Substitutions in a nanobody designed against a PucR family regulator

The nanobody covers a largely helical surface on a PucR family transcriptional regulator from Nonomuraea mesophila. Leucines and alanines lie there among aspartates and arginines, and the surface continues into a loop rich in proline and alanine near the end of the chain. All structures and binding effects described here are inferred by computation, not observed in experiments.

Target sequence, possibly one domain of the protein: MLARSPDTTAALAATLDPLLARPELLTTLREYLRHGMSARATARALYVHPNTVPYRLRTIEQLLGRSLSDVTGLTDVLIALHHLDMDSAPAPAGPS

Starting nanobody: QVQLVESGGGLVQAGDSLRLSCAASGRTSGTVATAWFRQAPGKEREFVAAIKYIWERTYYADSVRGRFTISKDNAKNTVNLRMNSLKSEDTAIYYCAARDYGGRGYVDRPSGLNYWGQGTQVTVSS

This is the structural model for those sequences.
Amino acid sequence: MLARSPDTTAALAATLDPLLARPELLTTLREYLRHGMSARATARALYVHPNTVPYRLRTIEQLLGRSLSDVTGLTDVLIALHHLDMDSAPAPAGPS
Amino acid sequence: QVQLVESGGGLVQAGDSLRLSCAASGRTSGTVATAWFRQAPGKEREFVAAIKYIWERTYYADSVRGRFTISKDNAKNTVNLRMNSLKSEDTAIYYCAARDYGGRGYVDRPSGLNYWGQGTQVTVSS
Repeated sequence: MLARSPDTTAALAATLDPLLARPELLTTLREYLRHGMSARATARALYVHPNTVPYRLRTIEQLLGRSLSDVTGLTDVLIALHHLDMDSAPAPAGPS
Repeated sequence: QVQLVESGGGLVQAGDSLRLSCAASGRTSGTVATAWFRQAPGKEREFVAAIKYIWERTYYADSVRGRFTISKDNAKNTVNLRMNSLKSEDTAIYYCAARDYGGRGYVDRPSGLNYWGQGTQVTVSS
């Protein structure tokens, strides 16, 4: 079992800071991951030219210093995205 | 610092629709969520709706679920609240608020938000 400190996960999440300033890139990354990592399906879902998604994905990789086609790079990105999403979680559901 | 400005409030009749917008400016890198709260006279601010930016997940108070829709317009850098089937109990000042990455608390609690707008009045007459 791997033990990880919260500071290590938070440091990894900080590598996404450049994307938080670039909503079009974040949207592209999110939809790419949601559409089975198909650039073509992502372009259709976003209503952009087929060449736009590959271009944005290359820009994303350059900003992050991580390859999305490498298992380690993809895993780092997914953990960081999950951490950022959990950081803004709503309160647990209750009666109301 | 992030500045938030609400717009779109007004006086409407019960059953009408209204659309609120929250425009963000300033140093908006690092924000990860936007929430709408409302405050009726003599009451505490209550949660209305939130959108989290990473997966664009949305959350609603039970009192507005099915009638209100929160969405993000990335081109305009705005978060919108479309309010349908308005009722007199929806009368309130509506505030947008934003959450920075690394903030504490939940976005459906006022203490979980870092920046607040000045509010826009919505009045629903019967």

Numbering runs sequentially along each chain, without an antibody scheme. In the starting model, the binder's CDR1 loop lies by target L20 and A21, CDR2 meets the helices around R30 and D85, and CDR3 reaches both A13 and the stretch from H83 to P92. Each variant is compared with the parent sequence, meaning the best design so far.

Y53F, in CDR2, is predicted to be tolerated, with no clear change. Both tyrosine and phenylalanine only graze target L26 and R30, so the hydroxyl that distinguishes them seems to contribute little. The parent sequence keeps Y53.

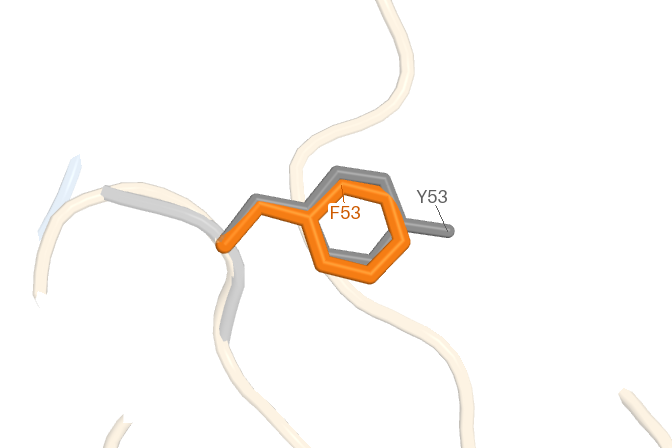
Y53F is shown with the old side chain gray and the new one orange; target residues, blue in close-ups, are too distant to be drawn here. Dashes in these pictures mark polar contacts in a single prediction; some don't hold up in repeat predictions, and the text doesn't count them.

Y101R, in CDR3, gives a predicted gain. The tyrosine rests against target A13, H83 and L84 and hydrogen-bonds to the backbone of A10. Arginine instead lies against A14 and L84 and forms a salt bridge with D17. Its long stem can cover nonpolar surface while its charged tip reaches an acid, a plausible source of the gain. Elsewhere, binder V107 picks up target P90 and binder Y106 leaves target A89. Y101R enters the parent sequence.

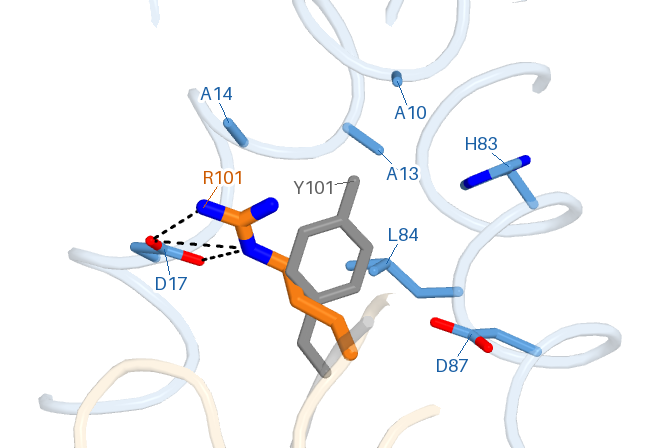
Y101R is shown with target A10, A13, A14, D17, H83 and L84.

With S29N, in CDR1, predicted affinity holds steady. Serine only brushes target D17, L20 and A21 in the parent model, whereas the longer asparagine settles against D17. That contact apparently adds little, and S29 stays.

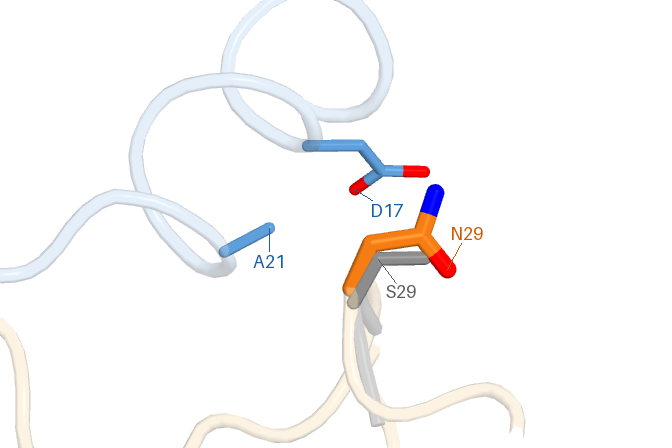
S29N appears beside target D17 and A21.

V32F, also in CDR1, performs about as well as the parent sequence in silico. Valine contacts target S88, and the phenyl ring extends to L20 and L84 as well, while binder R101 gains target A13. However, binder G102 loses its backbone hydrogen bond to target D87, and binder I54 and R99 lose their packing against D85 and S88, respectively. Gains and losses may cancel, and the substitution is not kept.

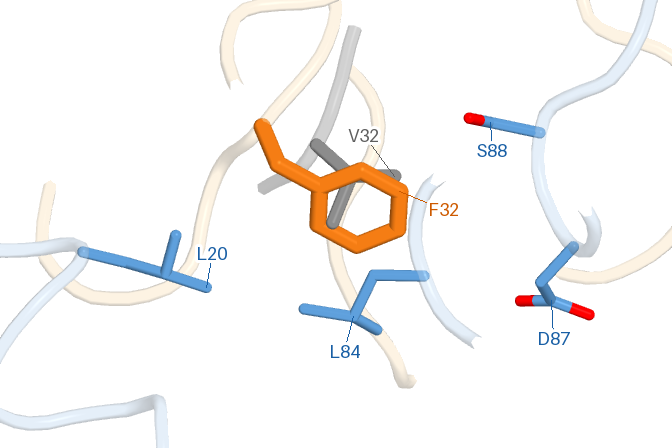
V32F is drawn with target L20, L84, D87 and S88.

V32I outperforms the parent sequence in silico. Isoleucine keeps valine's contact with target S88 and adds L20 and D87, with nothing lost elsewhere. One extra carbon seems to fill the available space without the disturbance that accompanies phenylalanine. V32I is carried forward.

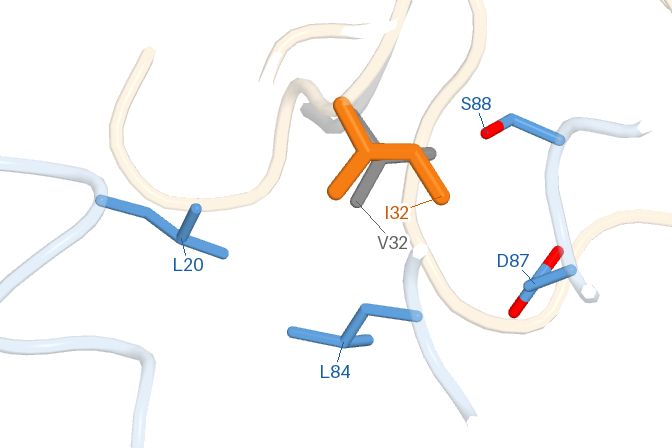
V32I is drawn with target L20, L84, D87 and S88.

I54M, in CDR2, brings a large predicted loss. Isoleucine sits against target L81, L84 and D85, and its backbone hydrogen-bonds to R30. The variant cannot be placed reliably on the target, so methionine's contacts are unknown. Both residues are hydrophobic, which suggests that isoleucine's compact, branched shape matters here. I54 remains.

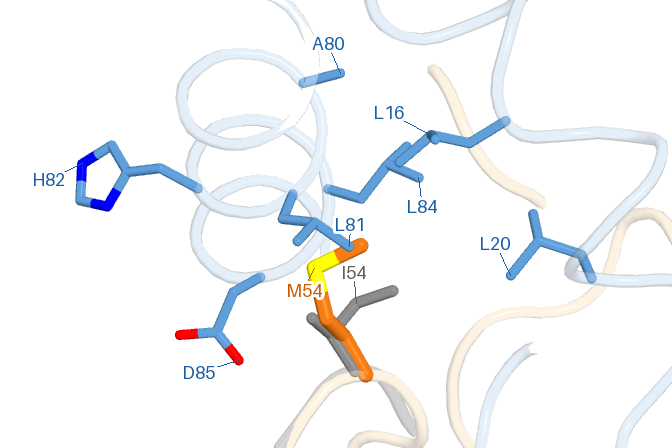
I54M is laid onto the parent's pose, among target residues including L20, L81, L84 and D85.

V107P, in CDR3, is predicted to be neutral. Valine lies against target S88 and P90 and shares a backbone-to-backbone hydrogen bond with A89. Proline, which has no backbone NH, loses that bond but contacts S88, A89 and P90, while binder K52 also gains A89. Close packing may compensate for the missing bond. The parent sequence retains V107.

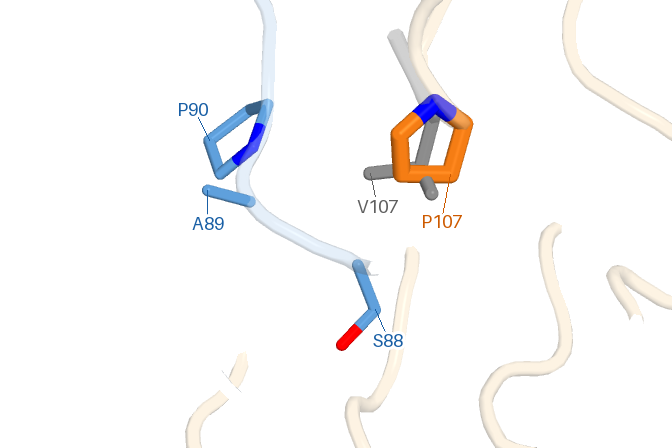
V107P appears alongside target S88, A89 and P90.

W55Y, in CDR2, is predicted to be severely damaging. Tryptophan spreads across target R30, L33, R34 and D85, with a backbone hydrogen bond to R34. No dependable arrangement of the complex emerges with tyrosine. Its smaller ring may be unable to cover the leucine and the arginine stems as the broad indole does. W55 is retained.

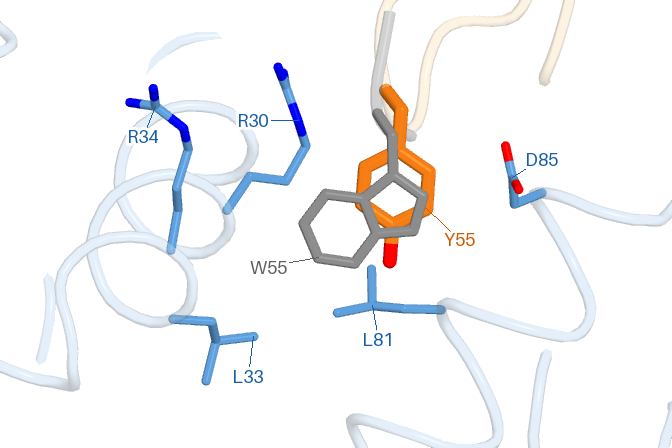
W55Y is shown with target R30, L33, R34, L81 and D85.

With D108S, in CDR3, predicted affinity falls. Serine reproduces aspartate's contact with target P90 and its hydrogen bond to the backbone of A91, so the local contacts do not explain the result. Farther away, binder I32 loses target L20, hinting at an indirect effect. D108 stays.

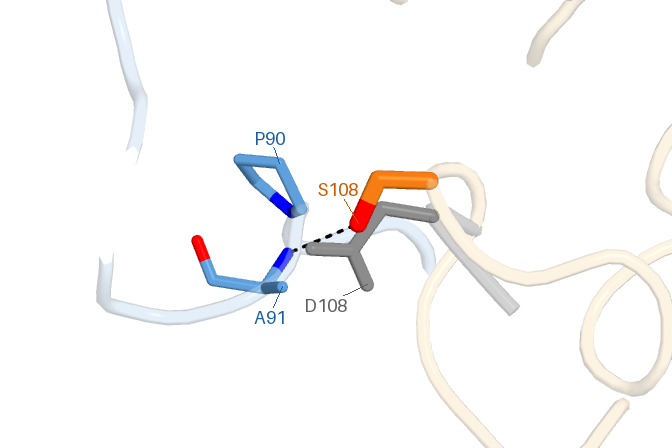
D108S appears next to target P90 and A91.

D108Y underperforms in silico by a wide margin. Tyrosine lies against target A91 and P92, giving up aspartate's P90 contact and its hydrogen bond to A91. Binder Y59 also loses P90, and binder K52 loses its salt bridge to target D85. Together with the serine result, this suggests that aspartate's charge and modest size both help position this region. The parent sequence is unchanged.

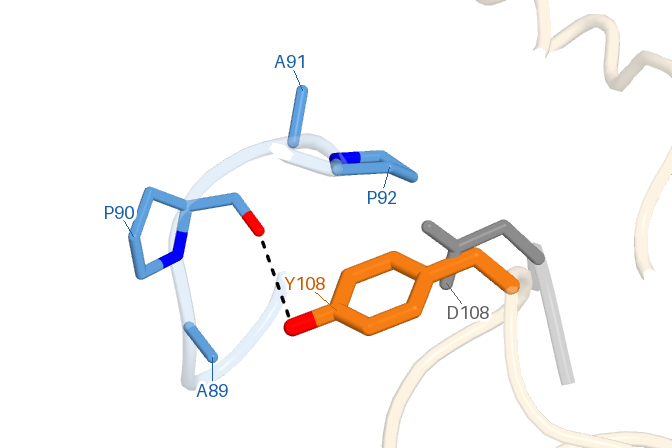
D108Y is drawn with target A89, P90, A91 and P92.

K52G, in CDR2, produces a large predicted gain. Lysine contacts target D85 and S88, with both a salt bridge to D85 and a hydrogen bond to its backbone. Glycine scarcely reaches S88, but other binder residues make new packing contacts: A33 with target S88, R57 with D85, and Y59 with A89. Removing the long side chain may let the surfaces settle closer, or glycine may relax the loop. Even a well-connected residue can apparently cost more than it contributes. K52G joins the parent sequence.

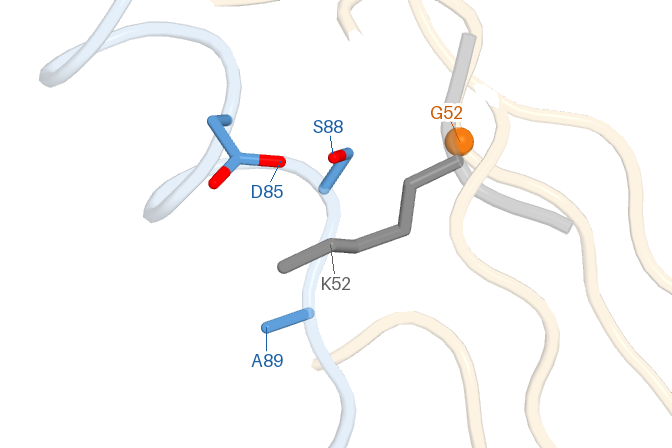
K52G is shown with target D85, S88 and A89.

With V107Y, in CDR3, predicted affinity falls steeply. Valine now lies along target S88, A89 and P90, whereas the variant yields no trustworthy model of the complex. Since proline is tolerated here in an earlier parent, a reasonable inference is that the site accepts compact side chains and lacks room for an aromatic ring. V107 remains.

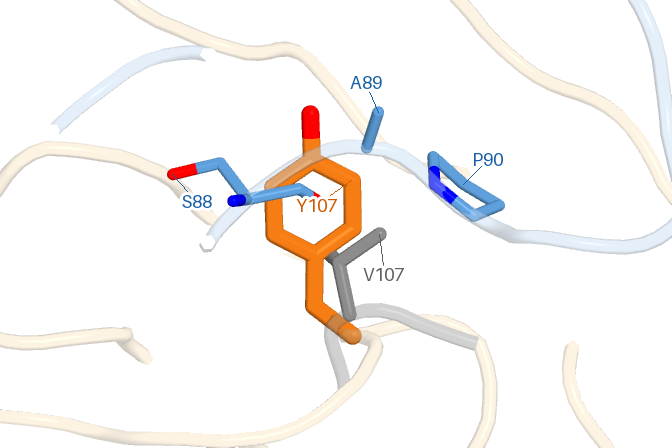
V107Y appears alongside target S88, A89 and P90.

R57K, in CDR2, leaves predicted affinity essentially unchanged. Arginine and lysine both rest against target D85 and form a salt bridge with it, so either long, positive side chain seems to serve. The parent sequence keeps R57.

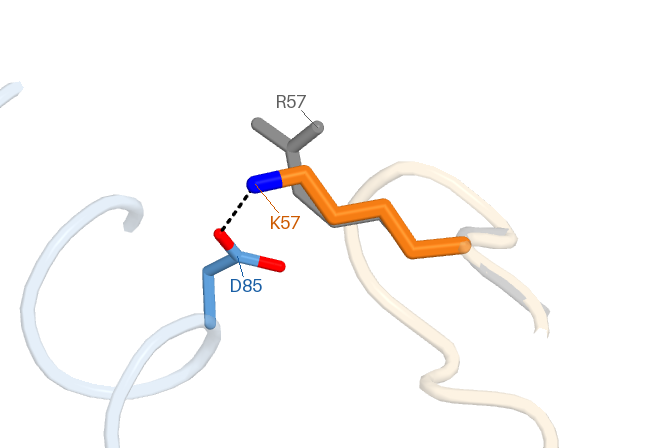
R57K is drawn beside target D85.

G30E, in CDR1, is predicted to be tolerated, without benefit. Glycine makes only glancing contact with target D17 and L20, and glutamate brings a negative charge close to D17. The expected repulsion has no evident cost, perhaps because water screens the charges. G30 stays.

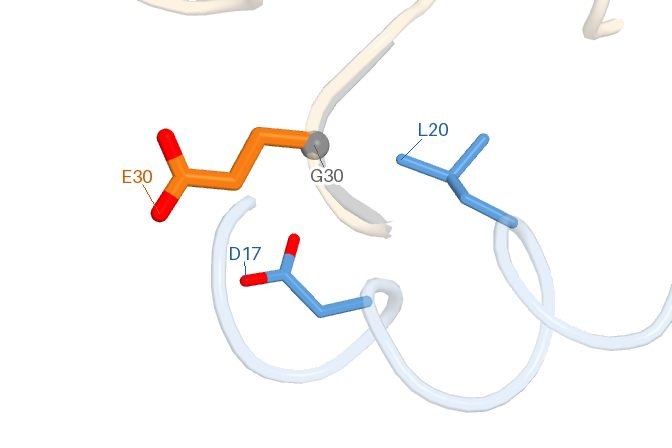
G30E is shown with target D17 and L20.

I32H, in CDR1, roughly matches the parent sequence in silico. Isoleucine now contacts target L20, L84, D87 and S88. Histidine keeps the packing against L20, L84 and D87, hydrogen-bonds to D87 and makes a backbone hydrogen bond to S88. Binder R101 gains target A13, but binder G102 loses its bond to D87, as it does with phenylalanine here. The exchange appears even, and I32 is retained.

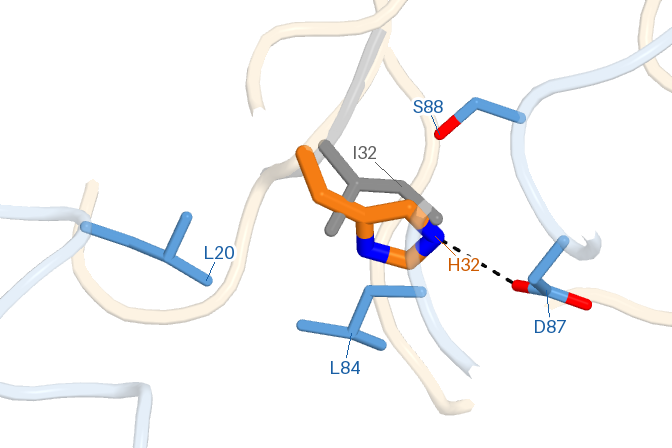
I32H appears among target L20, L84, D87 and S88.

Y59I, in CDR2, causes a large predicted loss. Tyrosine rests against target A89 and P90, but the variant's placement is too uncertain to assign contacts. Aromatic faces pair well with proline rings, an interaction that isoleucine probably cannot replace. Y59 remains.

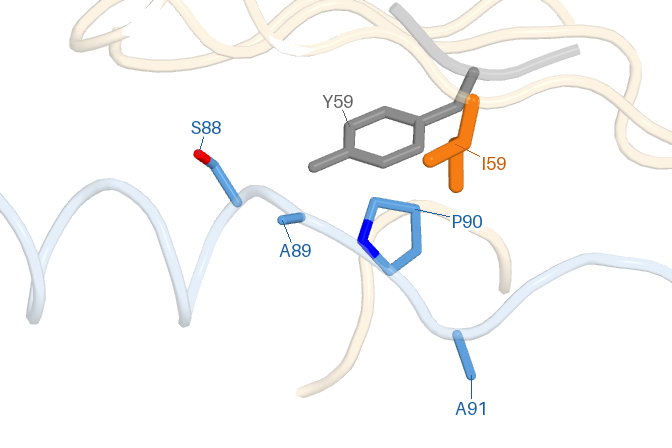
Y59I is drawn with target S88, A89, P90 and A91.

The best design overall is V32I+K52G+Y101R. It far outperforms the starting nanobody in silico, and its interface is modelled with confidence.

Its sequence: QVQLVESGGGLVQAGDSLRLSCAASGRTSGTIATAWFRQAPGKEREFVAAIGYIWERTYYADSVRGRFTISKDNAKNTVNLRMNSLKSEDTAIYYCAARDRGGRGYVDRPSGLNYWGQGTQVTVSS

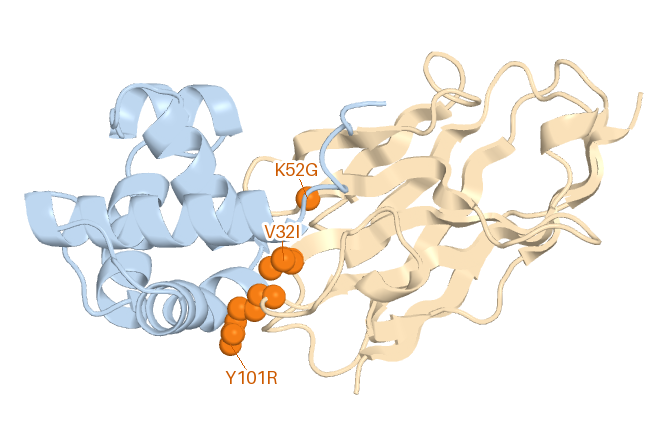
The whole complex shows the target in pale blue and the binder in pale orange, with the substituted positions as orange spheres.

The predictions favor a binder that fits both the target's helices and the adjoining loop. On the helices, they favor branched I54 against target L81 and L84, and broad W55 across target R30, L33 and R34. Along the loop around target P90, they favor aromatic Y59, a compact valine or proline at binder position 107, and aspartate at 108. Methionine at 54, tyrosine at 55, 107 or 108, isoleucine at 59 and, less severely, serine at 108 are predicted to be damaging.

The models also pair the target's acids with positive binder residues: R101 with D17, arginine or lysine at 57 with D85, and R99, which is not varied here, with D87. Yet a salt bridge alone does not justify a side chain, since glycine is strongly preferred to lysine at binder position 52. At binder position 32, the predictions favor isoleucine reaching target L20 and D87, with histidine a comparable alternative. The substitutions tried at the lightly engaged binder positions 29, 30 and 53 make little predicted difference.